# Reading a nanobody interface on an RNase III domain protein

The starting design is a 113-residue nanobody that sits against a largely helical patch of its target, reaching it with all three CDR loops and a little of the framework. The target is an RNase III domain-containing protein from Hortaea werneckii, and the sequence here may be just one domain of it. All structures and binding changes come from a prediction model's assessment of the interface, not from lab measurements.

Target sequence: MAAPLEEERRFIERVTGYRFRSVDLLQEALIAFYHKRMALVGDAVLKIAILDDWYDEGTTIEKGHKLQQKLAENATLQAWARQVDLGPLIVLNAGQVPGNISPRQLSDAVEALILAIWLDSGKELDVIKQVIRTMDLASFVSV

Starting design: QVQLVESGGGLVQPGRSLRLSCAASGYNLSYQVIAWYRQAPGKQRELVASIFSDDDTEYADSVKGRFTISRDNGKNTVYLQMNSLKPEDTAVYYCNVAARDYWGQGTQVTVSS

Backbone model:
């Protein structure tokens, strides 16, 4: 049974902590066809949010590099996506076997969601920082 | 090391009130979305209420107007105030940190005359 869009929206809102103003960008972020373009920008937004906090903290350049690398790497995003079970919500590409989502599609979906939130919020960086805190991304970093 | 502990359940008559607590140790709830779920015997676990980090809330239709979720970040605790209880509210109630899938062991609420 396909879940209603409202329940999918509410699920995403609970796991990210962000309340969407409009569903349009959320719907695009869940469609694998759009992932690569959205993920490119979402990756940059995620890294700027991480580095903005790092810059204010005033620690070493080495720490800044490690933070943005570890928190934004595909493995971290994939671990989060698996833990919250994001896969079933993703609309797969034509010809792709149903239920057979790749690890890269998972991490691209997370970055697409970051872009959707960024645009829906009106490009508010503090919103992205709060989403990162709610997702608790640091806890998914592997050693 | 992370522990969520629910308390405040019990046996009450229809129409009465209970207040459930979910206290966390080893994890800071301040920035998290916290939810209360319930599961009655033989039924699937269902979402009851959620509270976001900015204290915005959502409720299942079956409890709107009767239940209130709130948080006290100073005590690292989330509450569920349950008023006008009905036999249909009988269930084990669980708190959950949505992004980490952390769960407590639950507290029993029984509404019976």
């Amino acid at each position: 049974m396909a879940a209603p869009l409202e329940e999918e929206r509410r699920f995403i809102e609970r796991v990210t902590g962000y309340r969407f103003r409009s569903v349009d960008l959320l719907q695009e972020a869940l469609i694998a066809f759009y992932h690569k373009r959205m993920a490119l920008v979402g990756d940059a937004v995620l890294k700027i949010a991480i580095l903005d906090d790092w810059y204010d903290e005033g620690t070493t350049i080495e720490k800044g590099h490690k933070l943005q690398q570890k928190l934004a790497e595909n493995a971290t995003l994939q671990a989060w996506a698996r833990q919250v079970d994001l896969g079933p919500l993703i609309v797969l590409n034509a010809g792709q076997v149903p239920g057979n989502i790749s690890p890269r599609q998972l991490s691209d979906a997370v970055e697409a969601l970051i872009l959707a939130i960024w645009l829906d919020s009106g490009k508010e960086l503090d919103v992205i920082k709060q989403v990162i805190r709610t997702m608790d991304l640091a806890s998914f970093v592997s050693v | 090391q992370v522990q969520l502990v629910e308390s405040g359940g019990g046996l009450v008559q229809p129409g009465r009130s209970l207040r459930l607590s979910c206290a966390a140790s080893g994890y800071n709830l301040s920035y998290q979305v916290i939810a209360w779920y319930r599961q009655a015997p033989g039924k699937q676990r269902e979402l009851v209420a959620s509270i976001f980090s900015d204290d915005d809330t959502e409720y299942a239709d079956s409890v709107k107007g009767r239940f209130t979720i709130s948080r006290d970040n100073g005590k690292n605790t989330v509450y569920l105030q349950m008023n006008s209880l009905k036999p249909e509210d009988t269930a084990v109630y669980y708190c959950n940190v949505a992004a980490r899938d952390y769960w407590g062991q639950g507290t029993q609420v029984t509404v019976s005359s």

Residues are numbered sequentially along each chain, not by an antibody scheme. In CDR1, Y27 hydrogen-bonds to the target's D136, while Y31 and Q32 meet the target's Q130, R133 and T134. The binder's V33, L47 and A98 gather around the target's R14. In CDR2, F52 lies over the target's E13, G17 and R19, and S53 hydrogen-bonds to the target's Q130. The binder's D56 and E58 both form salt bridges with the target's R19. In CDR3, A99 touches the target's M135, and R100 reaches the target's D136, S139 and F140.

Each candidate is built from the working design, the best so far, and compared with it.

## The CDR3 edge and CDR1

Were the binder to take on D101N, the predicted result would be a large loss of binding. D101 only grazes the target's Q83, and with asparagine there the model cannot place the binder reliably. The substitution removes a charge while keeping nearly the same shape, and so faint a contact does not explain the outcome.

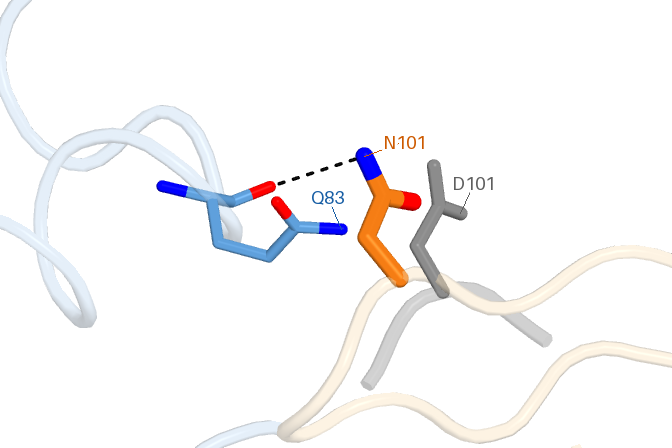
D101N near the target's Q83, with the old side chain in gray, the new one in orange and target residues in blue. In every panel, a dashed line is a polar contact in that particular model; the text follows the consensus of the predictions, so the two can differ.

If you make Y31M+V33D, predicted binding goes down sharply. Y31 hydrogen-bonds through backbone to the target's Q130 and T134 and rests against its R133, while V33 touches the target's R14. The candidate has no dependable pose. Aspartate might seem a natural partner for arginine, but it is costly to bury and the target's acidic E13 is nearby. Either substitution could be responsible.

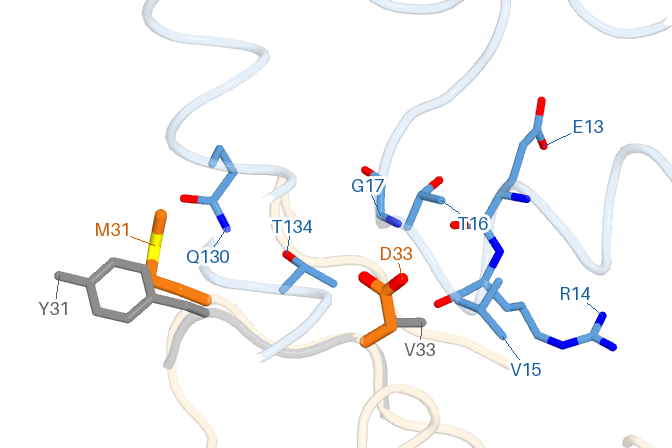
Y31M+V33D laid onto the earlier design's pose, near the target's E13, R14, Q130 and T134.

When Y31F+D101Y is introduced, modelled binding declines steeply. Phenylalanine keeps the ring that lies against the target's R133 and drops only the hydroxyl, whereas tyrosine at 101 puts a bulky ring in place of a small acid beside the target's Q83. The placement becomes uncertain, and the pair cannot tell us whether the hydroxyl matters.

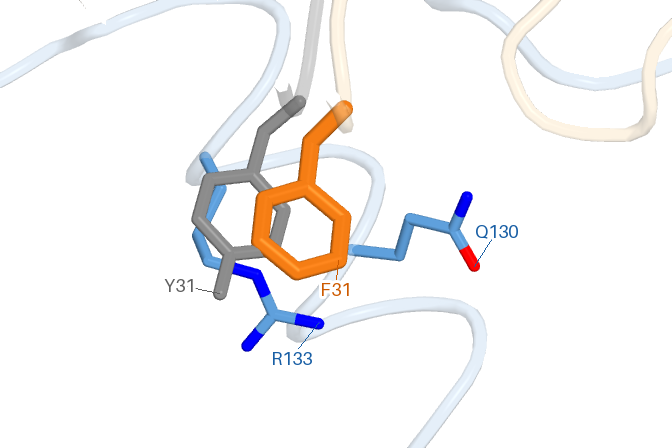
Y31F beside the target's Q130 and R133.

Per the model, Y27D probably lowers affinity a great deal. Y27 both leans on the target's D136 and hydrogen-bonds to it, and no convincing complex emerges without it. Aspartate is too short to replace the ring and would face another negative charge, a plausible reason for the loss. The starting design remains the working design.

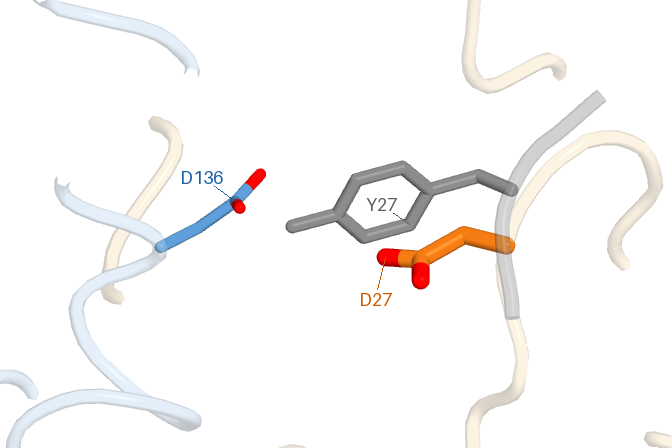
Y27D beside the target's D136.

## CDR2 and the surface around the target's R14 and R19

Were the binder to take on E58D, the predicted result would be improved binding. E58 forms salt bridges with the target's R10 and R19, rests along R19, and sits unfavorably near the target's acidic E13. The shorter aspartate keeps the R19 bridge, loses the one to R10 and is still near E13. The contacts do not explain the gain, though a shorter acid may pay less to be held in position. E58D enters the working design.

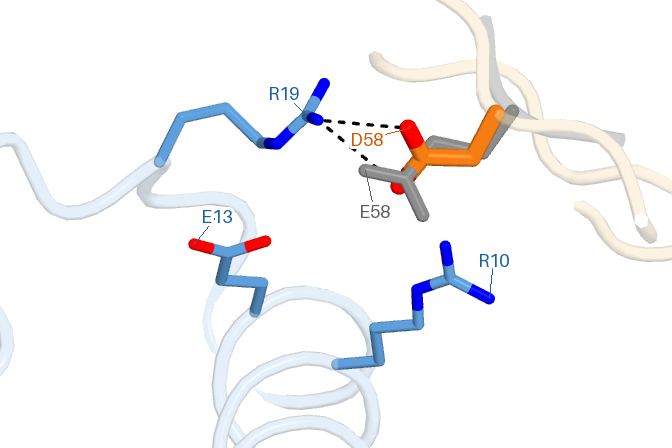
E58D among the target's R10, E13 and R19.

If you make Y27F+A98Y, predicted binding falls a long way. Phenylalanine at 27 cannot hydrogen-bond to the target's D136, and tyrosine at 98 puts a large ring where a methyl group meets the target's R14 and V15. The model finds no settled arrangement. A missing bond, crowding or both could account for this.

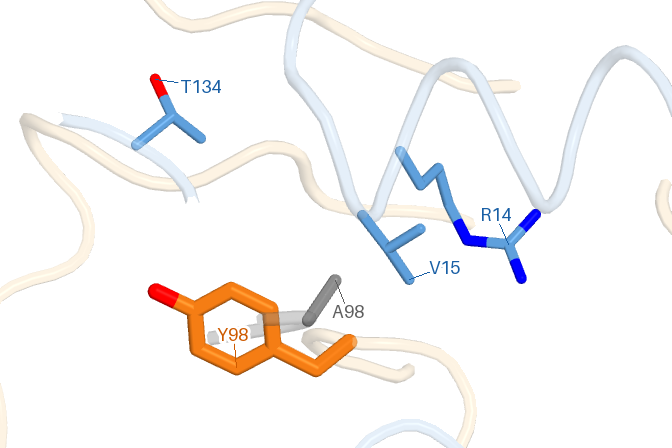
A98Y beside the target's R14, V15 and T134.

When F52V+D56N is introduced, modelled binding declines heavily. Valine cannot span the surface that F52 covers across the target's E13, G17 and R19, and asparagine lacks the charge that pairs D56 with R19. The pose becomes unreliable. Two contacts with one arginine change together, so their shares in the loss are unknown.

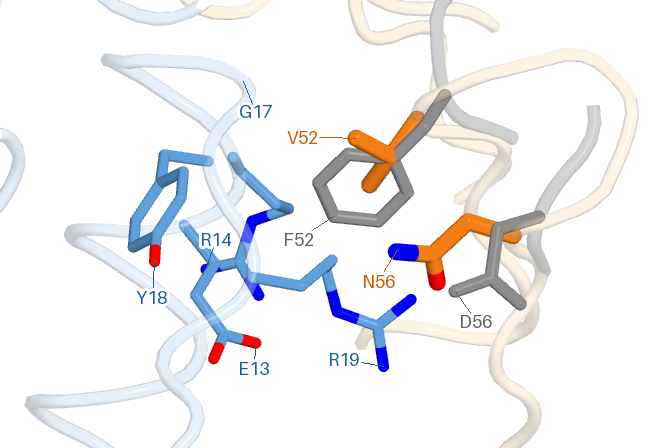
F52V+D56N laid onto the earlier design's pose, near the target's E13, G17 and R19.

Per the model, A98G probably cuts affinity substantially. Alanine sits against the target's R14 and V15, whereas glycine only skims them. The binder's framework residue Y37 gains a hydrogen bond to R14, which evidently does not compensate. The methyl group may fill a small space, or it may help by keeping the base of CDR3 less flexible.

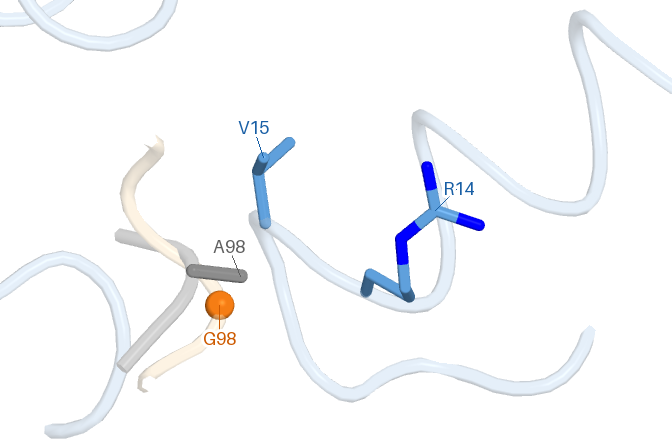
A98G beside the target's R14 and V15.

Were the binder to take on D56P, the predicted result would be a loss of binding. Proline still touches the target's R19, but the salt bridge is gone. This suggests that the arginine is better served by an opposite charge than by simple contact, although proline may also constrain the loop.

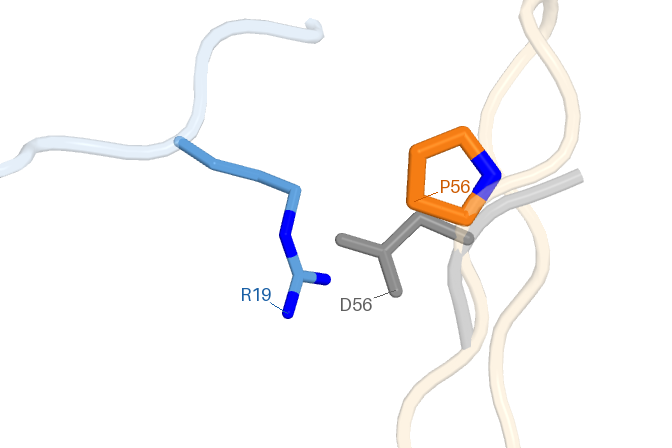
D56P beside the target's R19.

If you make F52W, predicted binding drops sharply. Tryptophan preserves the aromatic character that F52 presents to the target's E13, G17 and R19, yet the binder no longer docks convincingly. Because the substitution comes alone, it shows that aromaticity is not enough. The larger ring system probably fits poorly against this close-lying stretch of the target.

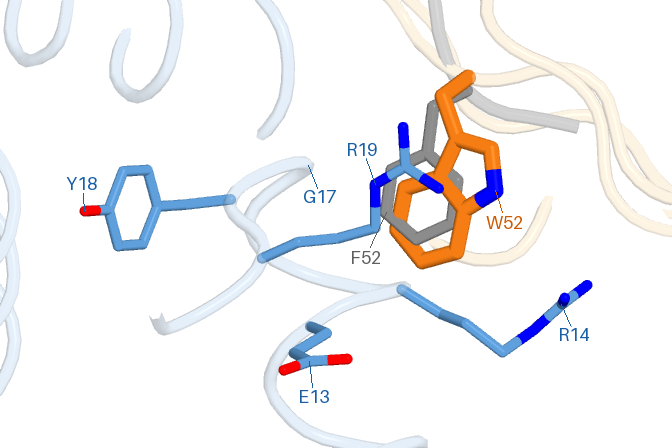
F52W near the target's E13, R14, G17 and R19.

When D56E+D58T is introduced, modelled binding declines greatly. Both aspartates form salt bridges with the target's R19. Glutamate keeps one charge but moves it outward, and threonine removes the other, leaving the complex poorly defined. Any relief from repulsion by the target's E13 is not enough to offset the pair. The working design still carries only E58D.

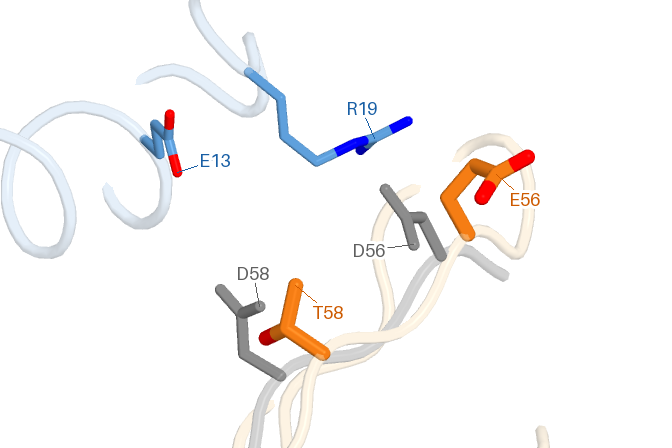
D56E+D58T near the target's E13 and R19.

## CDR3 against the target's D136 and F140

Per the model, Y59H+R100S probably weakens affinity severely. Y59 only brushes the target's R10, and histidine makes no consistent contact. R100 lies along the target's D136 and F140, forms a salt bridge with D136, and hydrogen-bonds to the target's S139 and, through backbone, Q83. Serine retains just a faint touch on Q83. Nearby, the binder's A99 shifts from the target's M135 to V15, which the binder's A98 lets go. The lost reach at 100 is the likelier cause, though it is not tested alone.

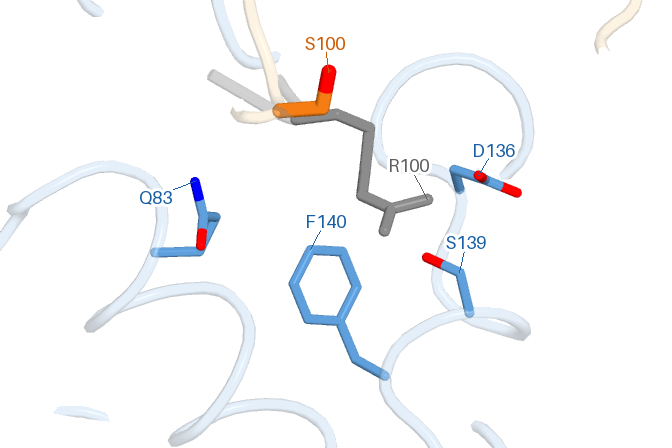
R100S near the target's Q83, D136, S139 and F140.

Were the binder to take on S53Q+R100K, the predicted result would be stronger binding. S53, by now only in glancing contact with the target's Q130, becomes a glutamine long enough to lie against it and hydrogen-bond to the backbone of the target's G17. Lysine, also long and positive, reproduces the contacts of R100. The new interactions are at 53, but the gain belongs to the pair, and both join the working design.

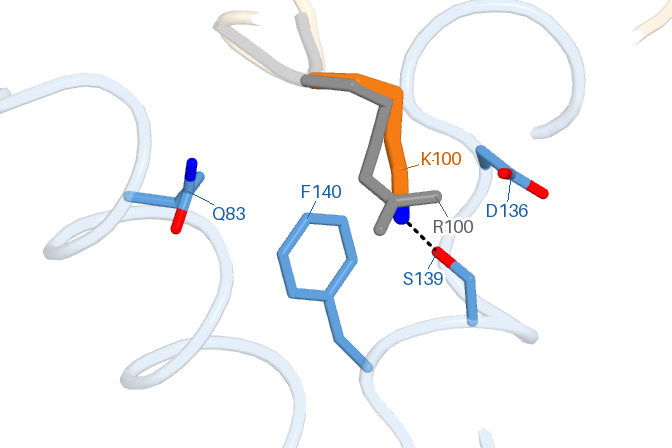
R100K near the target's Q83, D136, S139 and F140.

If you make A99G+K100L, predicted binding goes up. Glycine gives up alanine's contact with the target's T134 and M135 and makes a backbone hydrogen bond to the target's Q83, as K100 did before. Leucine cannot keep lysine's salt bridge to the target's D136 or its bond to S139, but it stays against D136 and F140, where a hydrophobic side chain suits the aromatic ring.

The rest of the binder adjusts too. Y102 gains a hydrogen bond to the target's D136, Y31 moves its backbone bond from the target's T134 to Q130, Q53 switches from the target's G17 to T134, and A98 eases off the target's R14. The benefit may therefore come from a reseating of the loops. Both substitutions are carried forward.

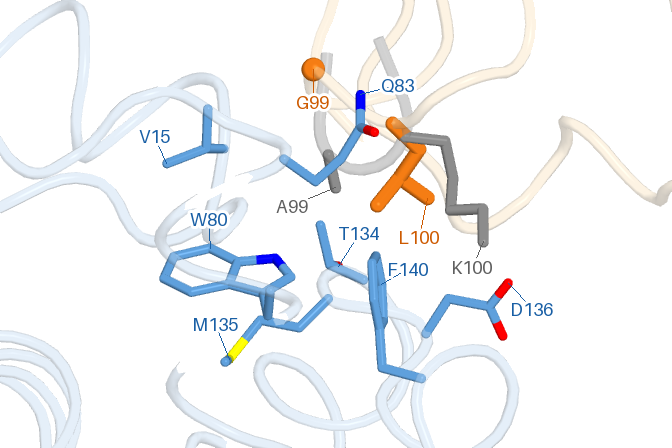
A99G+K100L near the target's Q83, T134, M135, D136 and F140.

## Across the three loops

When D58H is introduced, modelled binding declines drastically. D58 pairs with the target's R19 while tolerating the nearby E13. Histidine is bulkier and has no negative charge, and the model loses its hold on the complex. The attraction to R19 seems to be worth more than escaping the repulsion.

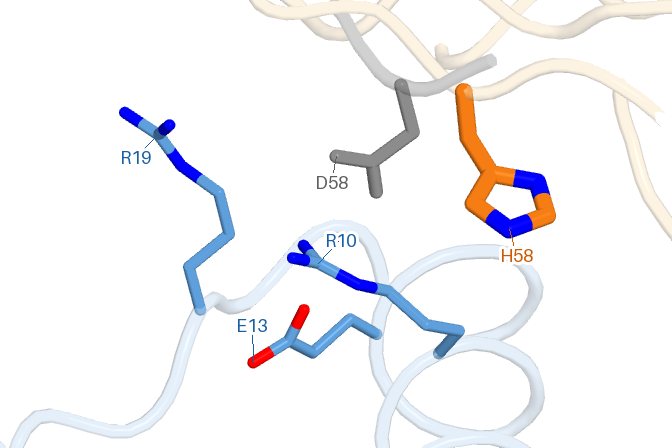
D58H among the target's R10, E13 and R19.

Per the model, L100K+D101N probably lowers affinity. Lysine restores the salt bridge to the target's D136 and the bond to S139 while still touching F140. N101, like the aspartate, only grazes the target's Q83, so a pose can survive without that acid.

Elsewhere, the binder's Y31, Q53 and D58 regain links to the target's T134, G17 and R10, respectively. The binder's Q32 and Q53 lose hydrogen bonds to T134, and its Y37 loses one to the target's R14. Restored salt bridges do not guarantee a better prediction, and neither substitution can be blamed alone.

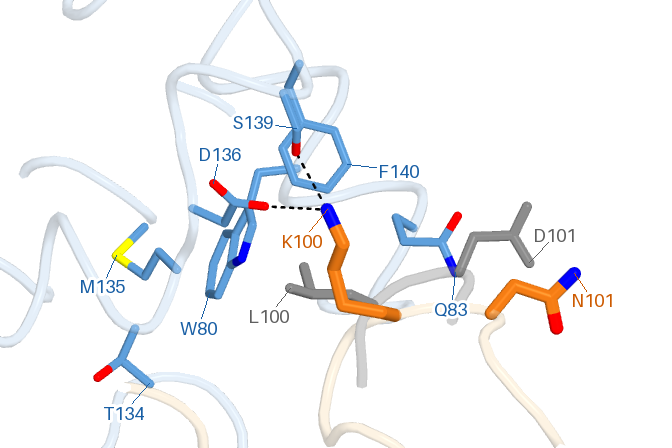
L100K+D101N near the target's Q83, D136, S139 and F140.

Were the binder to take on Y31E+V33L, the predicted result would be a major loss of binding. Glutamate could in principle pair with the target's R133, but it removes the ring lying there, and leucine adds bulk against the target's R14. No trustworthy pose results, and the two effects cannot be separated.

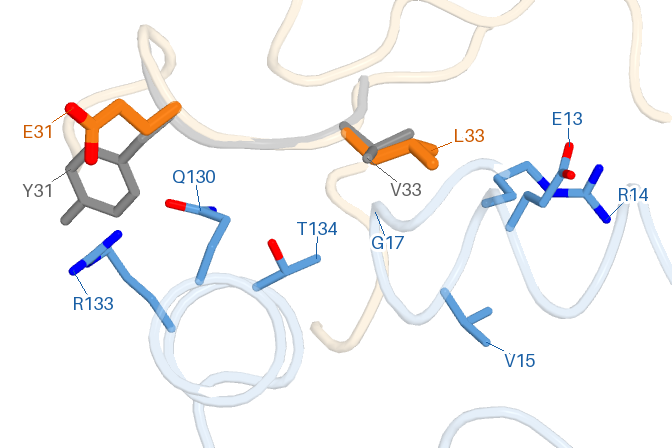
Y31E+V33L laid onto the earlier design's pose, near the target's R14, Q130 and R133.

If you make A98Y+L100K, predicted binding goes down steeply. A98 now sits in light contact with the target's R14, V15, V84 and T134, while L100 rests on the target's D136 and F140. The candidate cannot be placed with any certainty. Since lysine at 100 is accommodated in other designs, crowding by the tyrosine is the more likely explanation.

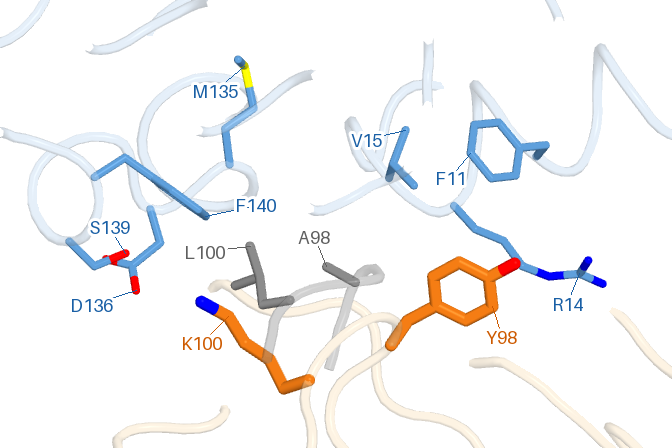
A98Y+L100K near the target's R14, V15, D136 and F140.

## The assembled interface

The best design overall carries S53Q+E58D+A99G+R100L relative to the start. It is predicted to bind far better than the starting design, and its interface is modelled with confidence.

Final design: QVQLVESGGGLVQPGRSLRLSCAASGYNLSYQVIAWYRQAPGKQRELVASIFQDDDTDYADSVKGRFTISRDNGKNTVYLQMNSLKPEDTAVYYCNVAGLDYWGQGTQVTVSS

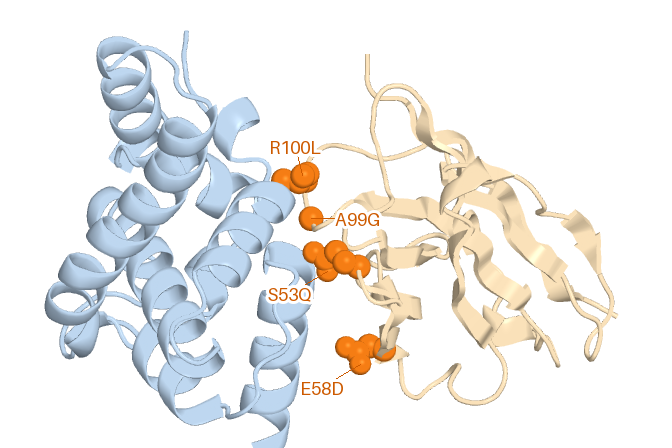
The whole final complex, with the target in pale blue, the binder in pale orange and the side chains that differ from the start as orange spheres.

## What this target wants from a binder

Around the target's R19, the predictions favor aspartates at binder positions 56 and 58, with phenylalanine at 52 covering the neighboring surface. The target's R14 is met by the binder's V33, L47 and F52 and a hydrogen bond from Y37, with a small alanine close by at 98.

Along the target's Q130, R133 and T134, the favored design uses Y31, Q32 and Q53 for close contact and hydrogen bonds. In CDR3, it combines glycine at 99, bonded through backbone to the target's Q83, with a side chain at 100 large enough to reach the target's F140. Leucine serves there without a charge, while the binder's Y102 bonds to the target's D136.

The predictions argue against tryptophan at binder position 52, proline at 56, histidine at 58 and glycine at 98. Aspartate at 27 and asparagine at 101 also fare badly in the starting design, although neither position is a main contact in the final one. From paired substitutions only, the predictions further caution against changing Y31 or V33, putting a large ring at 98, or shortening 100 to serine.